# Reshaping a nanobody against YkoI

The target is the putative membrane protein YkoI from Kaistia, possibly just one domain of it: MSNALKPAVMALILLALSGAPAFANGCLSQSEARQAVQSGQAVSLSQLRAGIPGEVLSAQLCQSGGGLVYMVSVLVDGGQVKRLRVDATSGAVSGN

The starting binder is a 124-residue nanobody: QVQLVESGGGLVQAGGSLRLSCAASERLSSIKVMGWFRQAPGKEREFVAAIDLRKDKTDYADSVKGRFTISRDNNKNTISLQMNSLKPEDTAVYYCAAYVKSASYSDGLYEEHWGQGTQVTVSS

Predicted structure:
């Protein structure tokens, strides 16, 4: 029972469940995000940056539904900080 | 490691005013952006106001424009949020945020830091 479902065994699932600093959100650590980019599961943020409005202040790669998304804080013209979701493969931007 | 401490929250009647303060453990000159977010129960955290400390440029959410004013005090390493004409819908926990350049990030990104929050309750 517990051995087959231990958190360590579940961490064997290559999804980065244990890698999120905000833990409850399913977000990857910096090293896990690097691995996801190196393995081709995510496109690097630097490659997607041209499609992101404003100046990127922070970014975190997180699991969302059926794939990976960058949770990005941007400083837009006018000084507002917006929090955006950027699809880690297509670069599609959503959020306000 | 930047620490942020909010103060100034409390209970106030509709139409009243409060002034929030956020003290940073580092000089404001080392911080790119500081601002205020708020979170009401059962809702997601939302933007309230920010100041780009390098450009000295401020902005506000539409819902608070004309009522709230963000300001800075470089000598005290604080930002403040003057909140006037408060409404019951302004009731929330208010969080201070800061975006600070870190040598740990090789791509020029900023570290995102949050305070513990201060409760603002506006009674009707």
């Amino acid at each position: 029972m517990s051995n087959a479902l231990k958190p360590a065994v579940m961490a064997l699932i290559l999804l980065a469940l244990s890698g999120a600093p905000a833990f409850a959100n399913g977000c990857l650590s910096q090293s896990e995000a690097r691995q996801a980019v190196q393995s081709g599961q995510a496109v690097s943020l630097s490659q997607l940056r041209a499609g992101i409005p404003g100046e990127v202040l922070s970014a975190q790669l997180c699991q969302s539904g059926g794939g990976l998304v960058y949770m990005v804080s941007v400083l837009v013209d006018g000084g507002q900080v917006k929090r955006l979701r950027v699809d880690a493969t297509s670069g599609a931007v959503s959020g306000n | 490691q930047v620490q942020l401490v909010e103060s100034g929250g409390g209970l106030v009647q509709a139409g009243g005013s409060l002034r929030l303060s956020c003290a940073a453990s580092e000089r404001l000159s080392s911080i790119k952006v500081m601002g205020w977010f708020r979170q009401a129960p059962g809702k997601e955290r939302e933007f309230v106001a920010a100041i780009d400390l390098r450009k000295d440029k401020t902005d506000y959410a539409d819902s608070v424009k004309g009522r709230f004013t963000i300001s800075r005090d470089n000598n005290k390493n604080t930002i403040s949020l003057q909140m006037n004409s408060l409404k019951p819908e302004d009731t929330a926990v208010y969080y201070c945020a800061a975006y600070v350049k870190s040598a740990s990030y090789s791509d020029g990104l900023y570290e995102e830091h949050w305070g513990q929050g201060t409760q603002v309750t506006v009674s009707s």

The site lies mostly on target strands, at E55 to S58, S73, L75, G79 to V81 and R83, with G78 and N96 in loops. It mixes hydrophobic side chains with hydroxyls and charges. Numbering is sequential along each chain, not an antibody scheme.

All structures are computed, as is every verdict on whether binding strengthens, weakens or holds. Each design is compared with its parent, the best design so far. The starting nanobody has no reliable pose, so its contacts cannot be assigned.

## Design 1: L109Y, E112W

Aromatic rings replace a leucine and a glutamate in the binder's CDR3. The design ranks lower. Its pose is uncertain too, so no contact explains the drop.

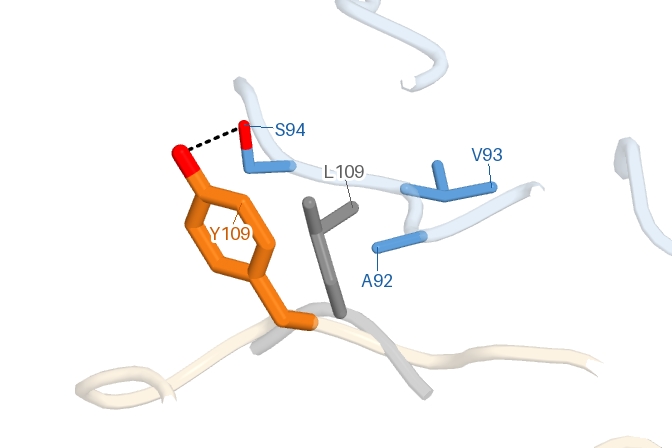
L109Y near target A92, V93 and S94, with the old binder laid onto the new pose (old side chain gray, new one orange, target residues blue). The close-ups each come from a single predicted structure, whose polar contacts are dashed; the description keeps to bonds found in a majority of the models.

## Design 2: Y105I, D107E

In CDR3, a tyrosine becomes a branched hydrophobe and an acid lengthens. The pair is predicted to be neutral. No dependable pose emerges, and the parent stays.

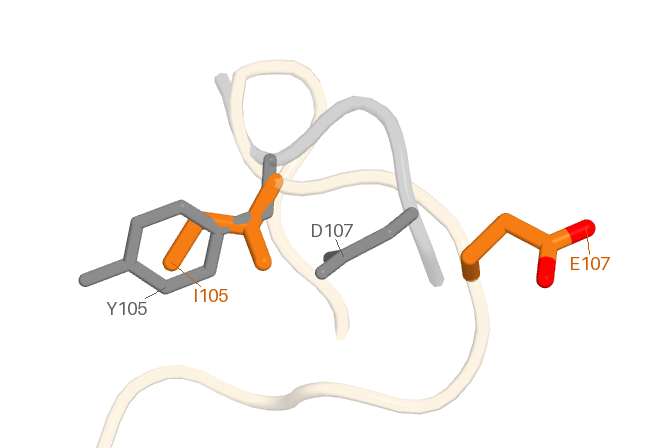
Y105I and D107E, with the old binder laid onto the new pose and no target residue close enough to draw.

## Design 3: V33S, D52L, Y105I

Y105I returns, with a polar replacement in CDR1 and a hydrophobic one in CDR2. Predicted affinity is lower, and the placement remains too uncertain to say why.

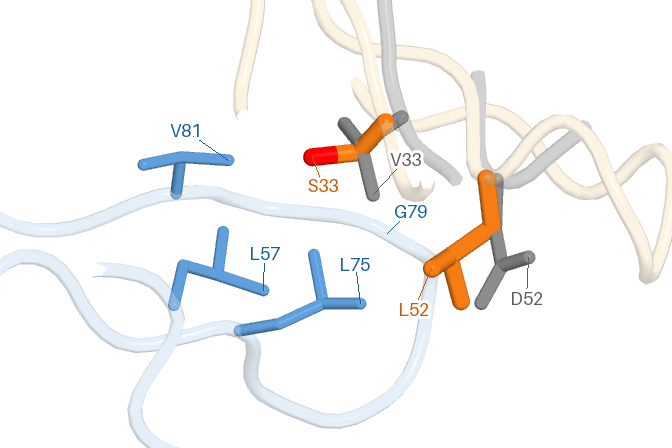
V33S and D52L with target L57, L75, G79 and V81.

## Design 4: K32A, L109G

CDR1 gives up a positive charge and CDR3 a leucine side chain. This is predicted to be deleterious. Trimming may remove useful surface, though there is no trustworthy pose to confirm it.

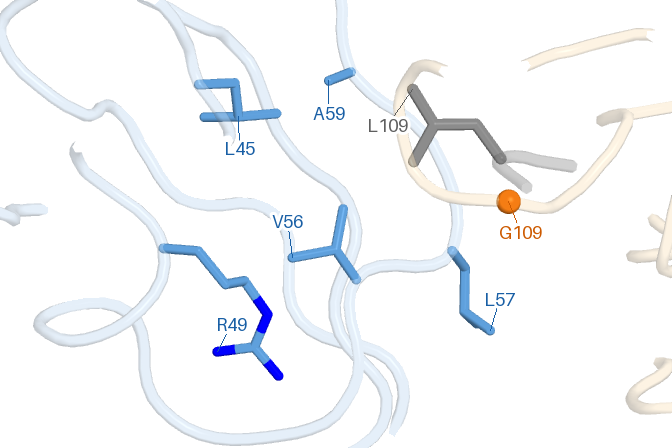
L109G with target L45, R49, V56, L57 and A59.

## Design 5: Y99W, Y110P, E112I

CDR3 receives a larger ring, a proline and a hydrophobe in place of an acid. The design ranks lower, still without a settled pose. Proline cannot donate a backbone hydrogen bond, which is one possible cost.

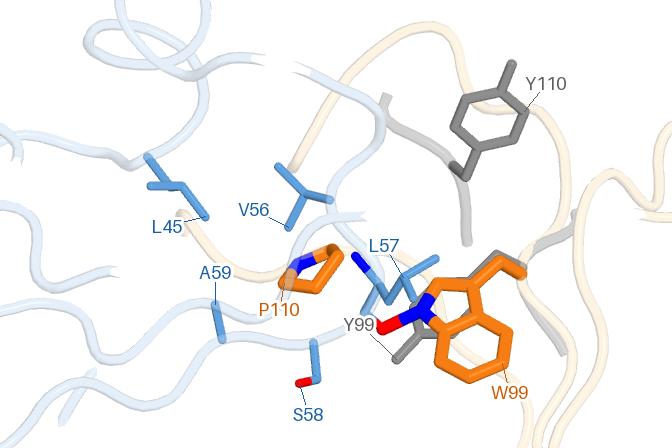
Y99W and Y110P near target L45 and V56 to A59, with the old binder laid onto the new pose.

## Design 6: K32L, D52N, G108T

CDR1 and CDR2 each shed a charge, while a CDR3 glycine gains a side chain. The nanobody is predicted to bind more weakly, and its position on the target stays unresolved.

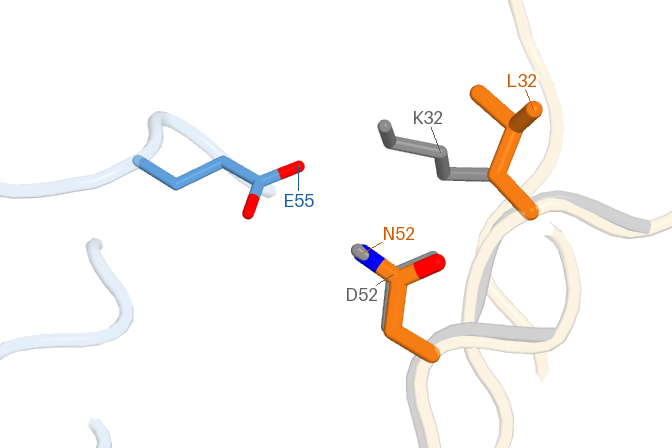
K32L and D52N near target E55, with the old binder laid onto the new pose.

## Design 7: D59W, Y110R, E112K

Tryptophan enters CDR2, and CDR3 turns more positive. Predicted affinity is lower. With no credible pose to explain it, the starting sequence remains the parent.

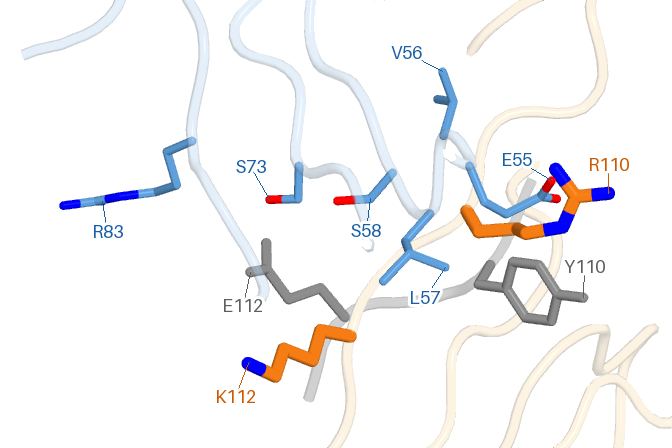
Y110R and E112K with target E55 to S58, S73 and R83.

## Design 8: D59S, E111D

A CDR2 aspartate becomes serine and a CDR3 glutamate shortens. The design ranks far higher and becomes the parent.

A well-defined pose now appears. Binder S59 packs against target G79 and hydrogen bonds to its backbone, while D111 makes no lasting contact. A small hydroxyl plausibly suits the exposed backbone of a glycine, but D111 could help by shaping CDR3, so neither earns sole credit.

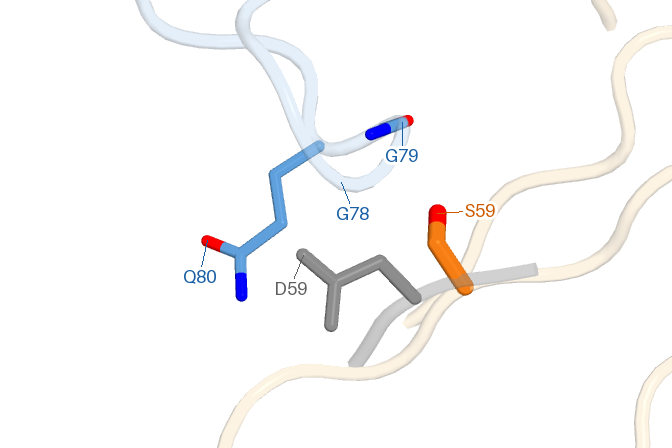
D59S with target G78, G79 and Q80.

## Design 9: S59D, S104R

Binder S59, bonded to the target's G79 backbone, reverts to aspartate. CDR3's S104, which has no steady contact, becomes arginine. Predicted affinity is far lower, and the pose becomes unreliable. Losing the hydroxyl is a likely contributor, although the bulky arginine may also matter.

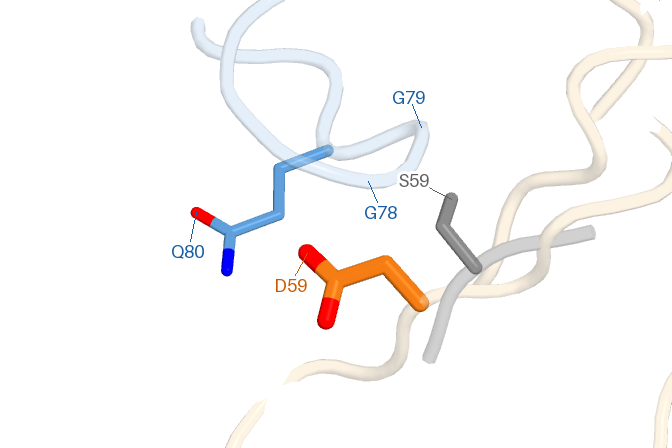
S59D with target G78, G79 and Q80.

## Design 10: V33G, E112F

Binder V33 only grazes target L75 and V81. Binder E112 hydrogen bonds to S58 and S73 and forms a salt bridge with R83. Replacing both is predicted to be strongly deleterious, and no clear pose survives. Phenylalanine can make none of those polar bonds, and glycine may loosen CDR1 as well.

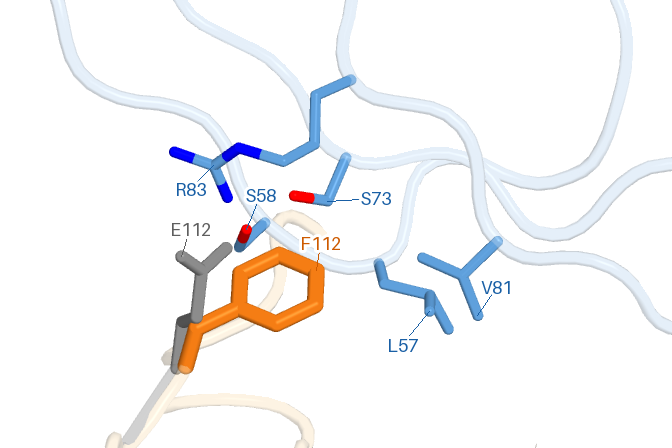
E112F near target L57, S58, S73, V81 and R83, with the variant laid onto the parent's pose.

## Design 11: L109Y, E112Y

Tyrosines replace binder L109, which rests on target V56, and E112, the partner of S58, S73 and R83. The design ranks far lower and lacks a dependable pose. Tyrosine offers a hydroxyl but no negative charge. Every design replacing E112 has ranked lower, suggesting the acid matters, though each carries other changes.

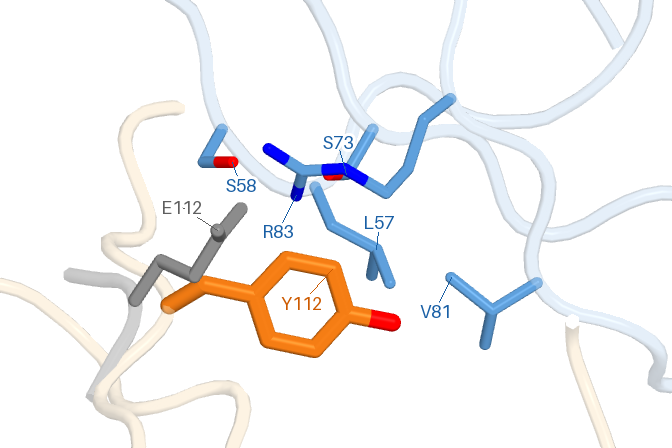
E112Y near target L57, S58, S73, V81 and R83, with the variant laid onto the parent's pose.

## Design 12: D52K, Y99F, Y110V

Binder D52 brushes target L75. Y99 packs against L57, S58, S73 and V81 and hydrogen bonds to S73, while Y110 lies on L57 and pairs with it backbone to backbone. With all three replaced, the nanobody is predicted to bind far more weakly.

The pose is again uncertain. Phenylalanine lacks the hydroxyl to reach S73, valine probably covers less of L57, and the reversed charge at 52 may add to the loss.

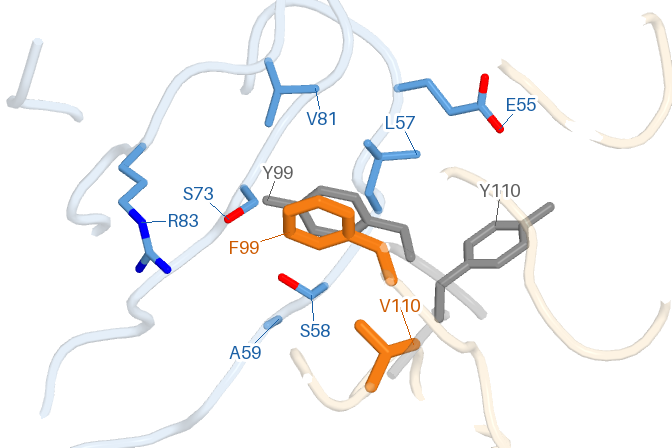
Y99F and Y110V with target E55, L57 to A59, S73, V81 and R83.

## Design 13: K32E, L109I

Binder K32, which forms a salt bridge with target E55 and packs on L57, reverses charge. L109, against V56, becomes its isomer. The pair is predicted to be neutral, and the parent stays.

The pose shifts. E32 has no steady contact, and I109 meets target L45 and S58. Binder R54 takes over the bridge to E55, V33 reaches L57, and E112 packs on S58. These gains may offset the loss of other binder contacts: F37 with R83, E44 with N96, and the Y99 hydrogen bond to S73.

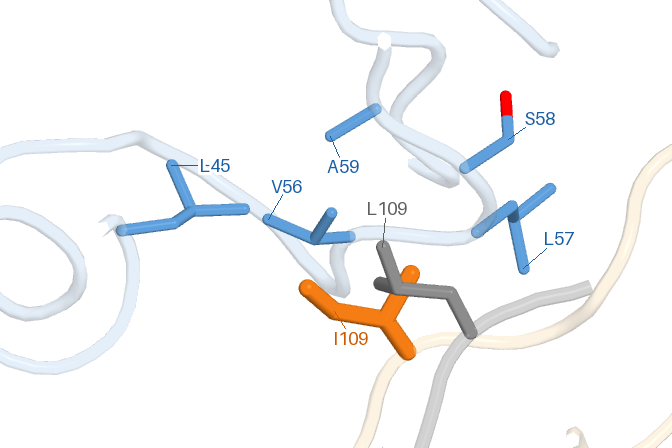
L109I with target L45 and V56 to A59.

## Design 14: K32Y, D52N, S59D

These replacements affect the binder's K32 salt bridge to E55, D52's light touch on L75, and the S59 bond to G79. Predicted affinity is lower.

Y32 hydrogen bonds to target E55 and packs on E55, L57 and L75, while N52 still skims L75. D59 packs on G79 and Q80 without the backbone bond. Elsewhere, binder E112 gains packing on S58 and E44 loses its bond to N96. Aspartate at 59 can therefore sit in a defined pose, but the added packing seems not to repay the lost polar interactions.

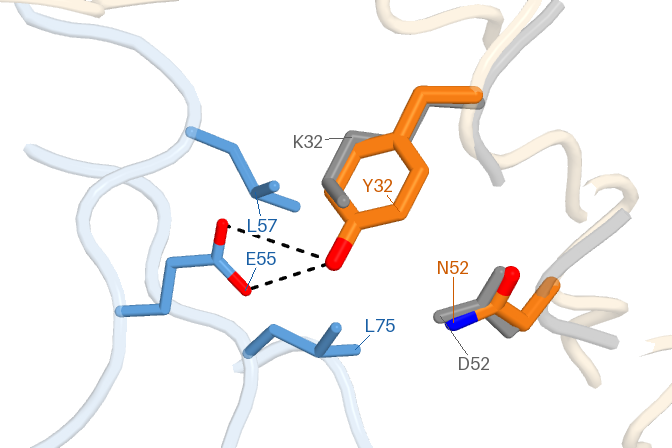
K32Y and D52N with target E55, L57 and L75.

## Design 15: S102A, Y105S

Two CDR3 residues with no persistent target contact become smaller. The change is predicted to be beneficial, making this the new parent. Neither new residue engages the target, and binder E44 loses its bond to N96, so contacts do not explain the gain. An effect on loop shape is possible.

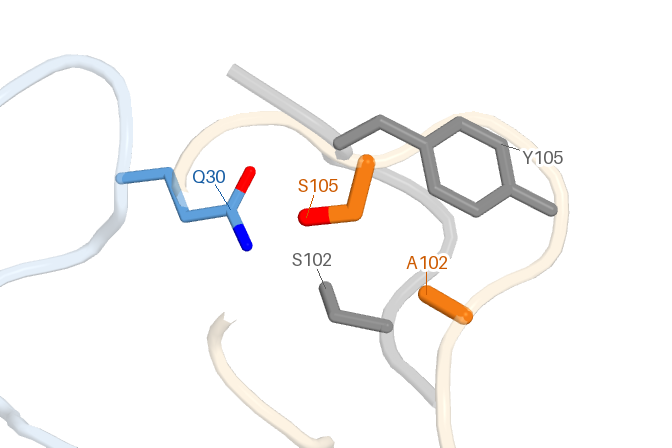
S102A and Y105S with target Q30.

## Design 16: A102S, A103V

Binder position 102 returns to serine and its neighbor grows to valine; neither alanine has a steady target contact. The design ranks about level, and the parent is kept. The new side chains also stay unengaged, suggesting that this stretch tolerates modest changes.

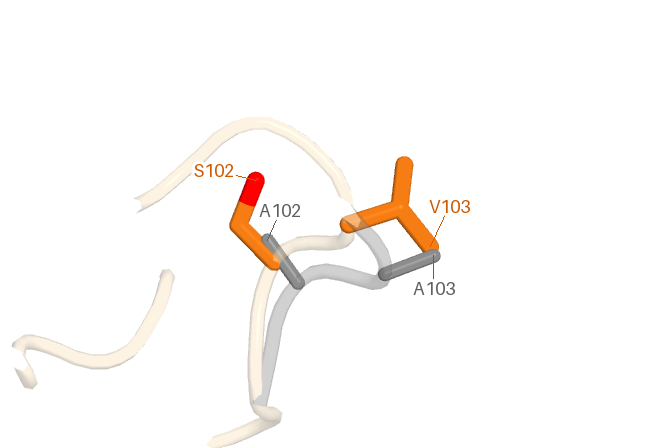
A102S and A103V, with no target residue close enough to draw.

## Design 17: D52N, L53F, D107E

In the binder's CDR2, D52 brushes target L75 and L53 has no lasting contact. In CDR3, D107 just reaches target R49. The design is predicted to bind more tightly, and all three replacements are kept.

N52 still grazes L75, while F53 and E107 make no steady contact. Binder S59, however, gains a hydrogen bond to the G78 backbone. CDR2 may settle more snugly, but no single replacement can be credited, and D52N also appears in lower-ranking designs.

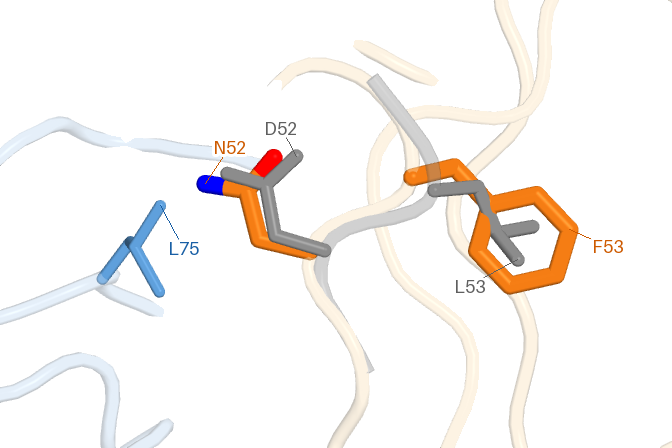
D52N and L53F with target L75.

## The best design

Design 17 is the overall best, ranking far above the start with a confidently predicted interface. It carries D52N, L53F, D59S, S102A, Y105S, D107E and E111D.

Its sequence is: QVQLVESGGGLVQAGGSLRLSCAASERLSSIKVMGWFRQAPGKEREFVAAINFRKDKTSYADSVKGRFTISRDNNKNTISLQMNSLKPEDTAVYYCAAYVKAASSSEGLYDEHWGQGTQVTVSS

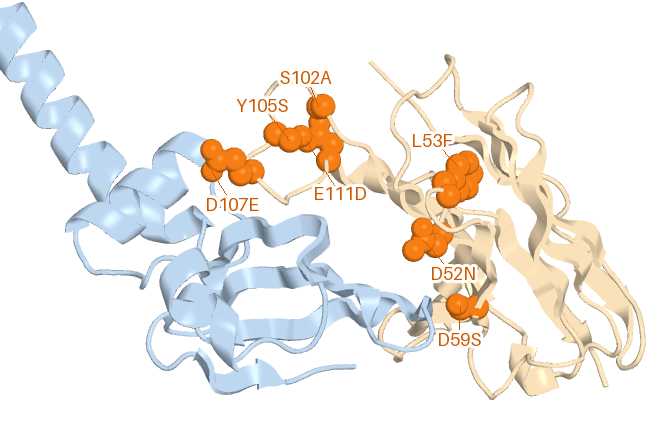
The final complex, with the target pale blue, the binder pale orange and side chains that differ from the start as orange spheres.

## What this target wants

The predictions favor a small hydroxyl at binder position 59, bonding to the backbone of target G78 and G79. They also favor glutamate at 112, facing S58, S73 and R83, and tyrosines at 99 and 110. Y99 combines broad packing with a bond to S73, while Y110 covers L57 and pairs with its backbone.

Around these, binder V33 and L109 supply aliphatic packing on L75 and V56. K32 pairs with target E55, although R54 can take that role in a shifted pose. The framework contributes too: F37, F47 and W114 lie across target Q80, V81 and R83, and the Y60 backbone bonds to Q80.

The predictions argue against aspartate at 59, aromatic, aliphatic or basic residues at 112, and replacing the two tyrosines together. Positions 102, 103 and 105 look more open to change. Because every replacement came with others, these preferences are inferences from combinations.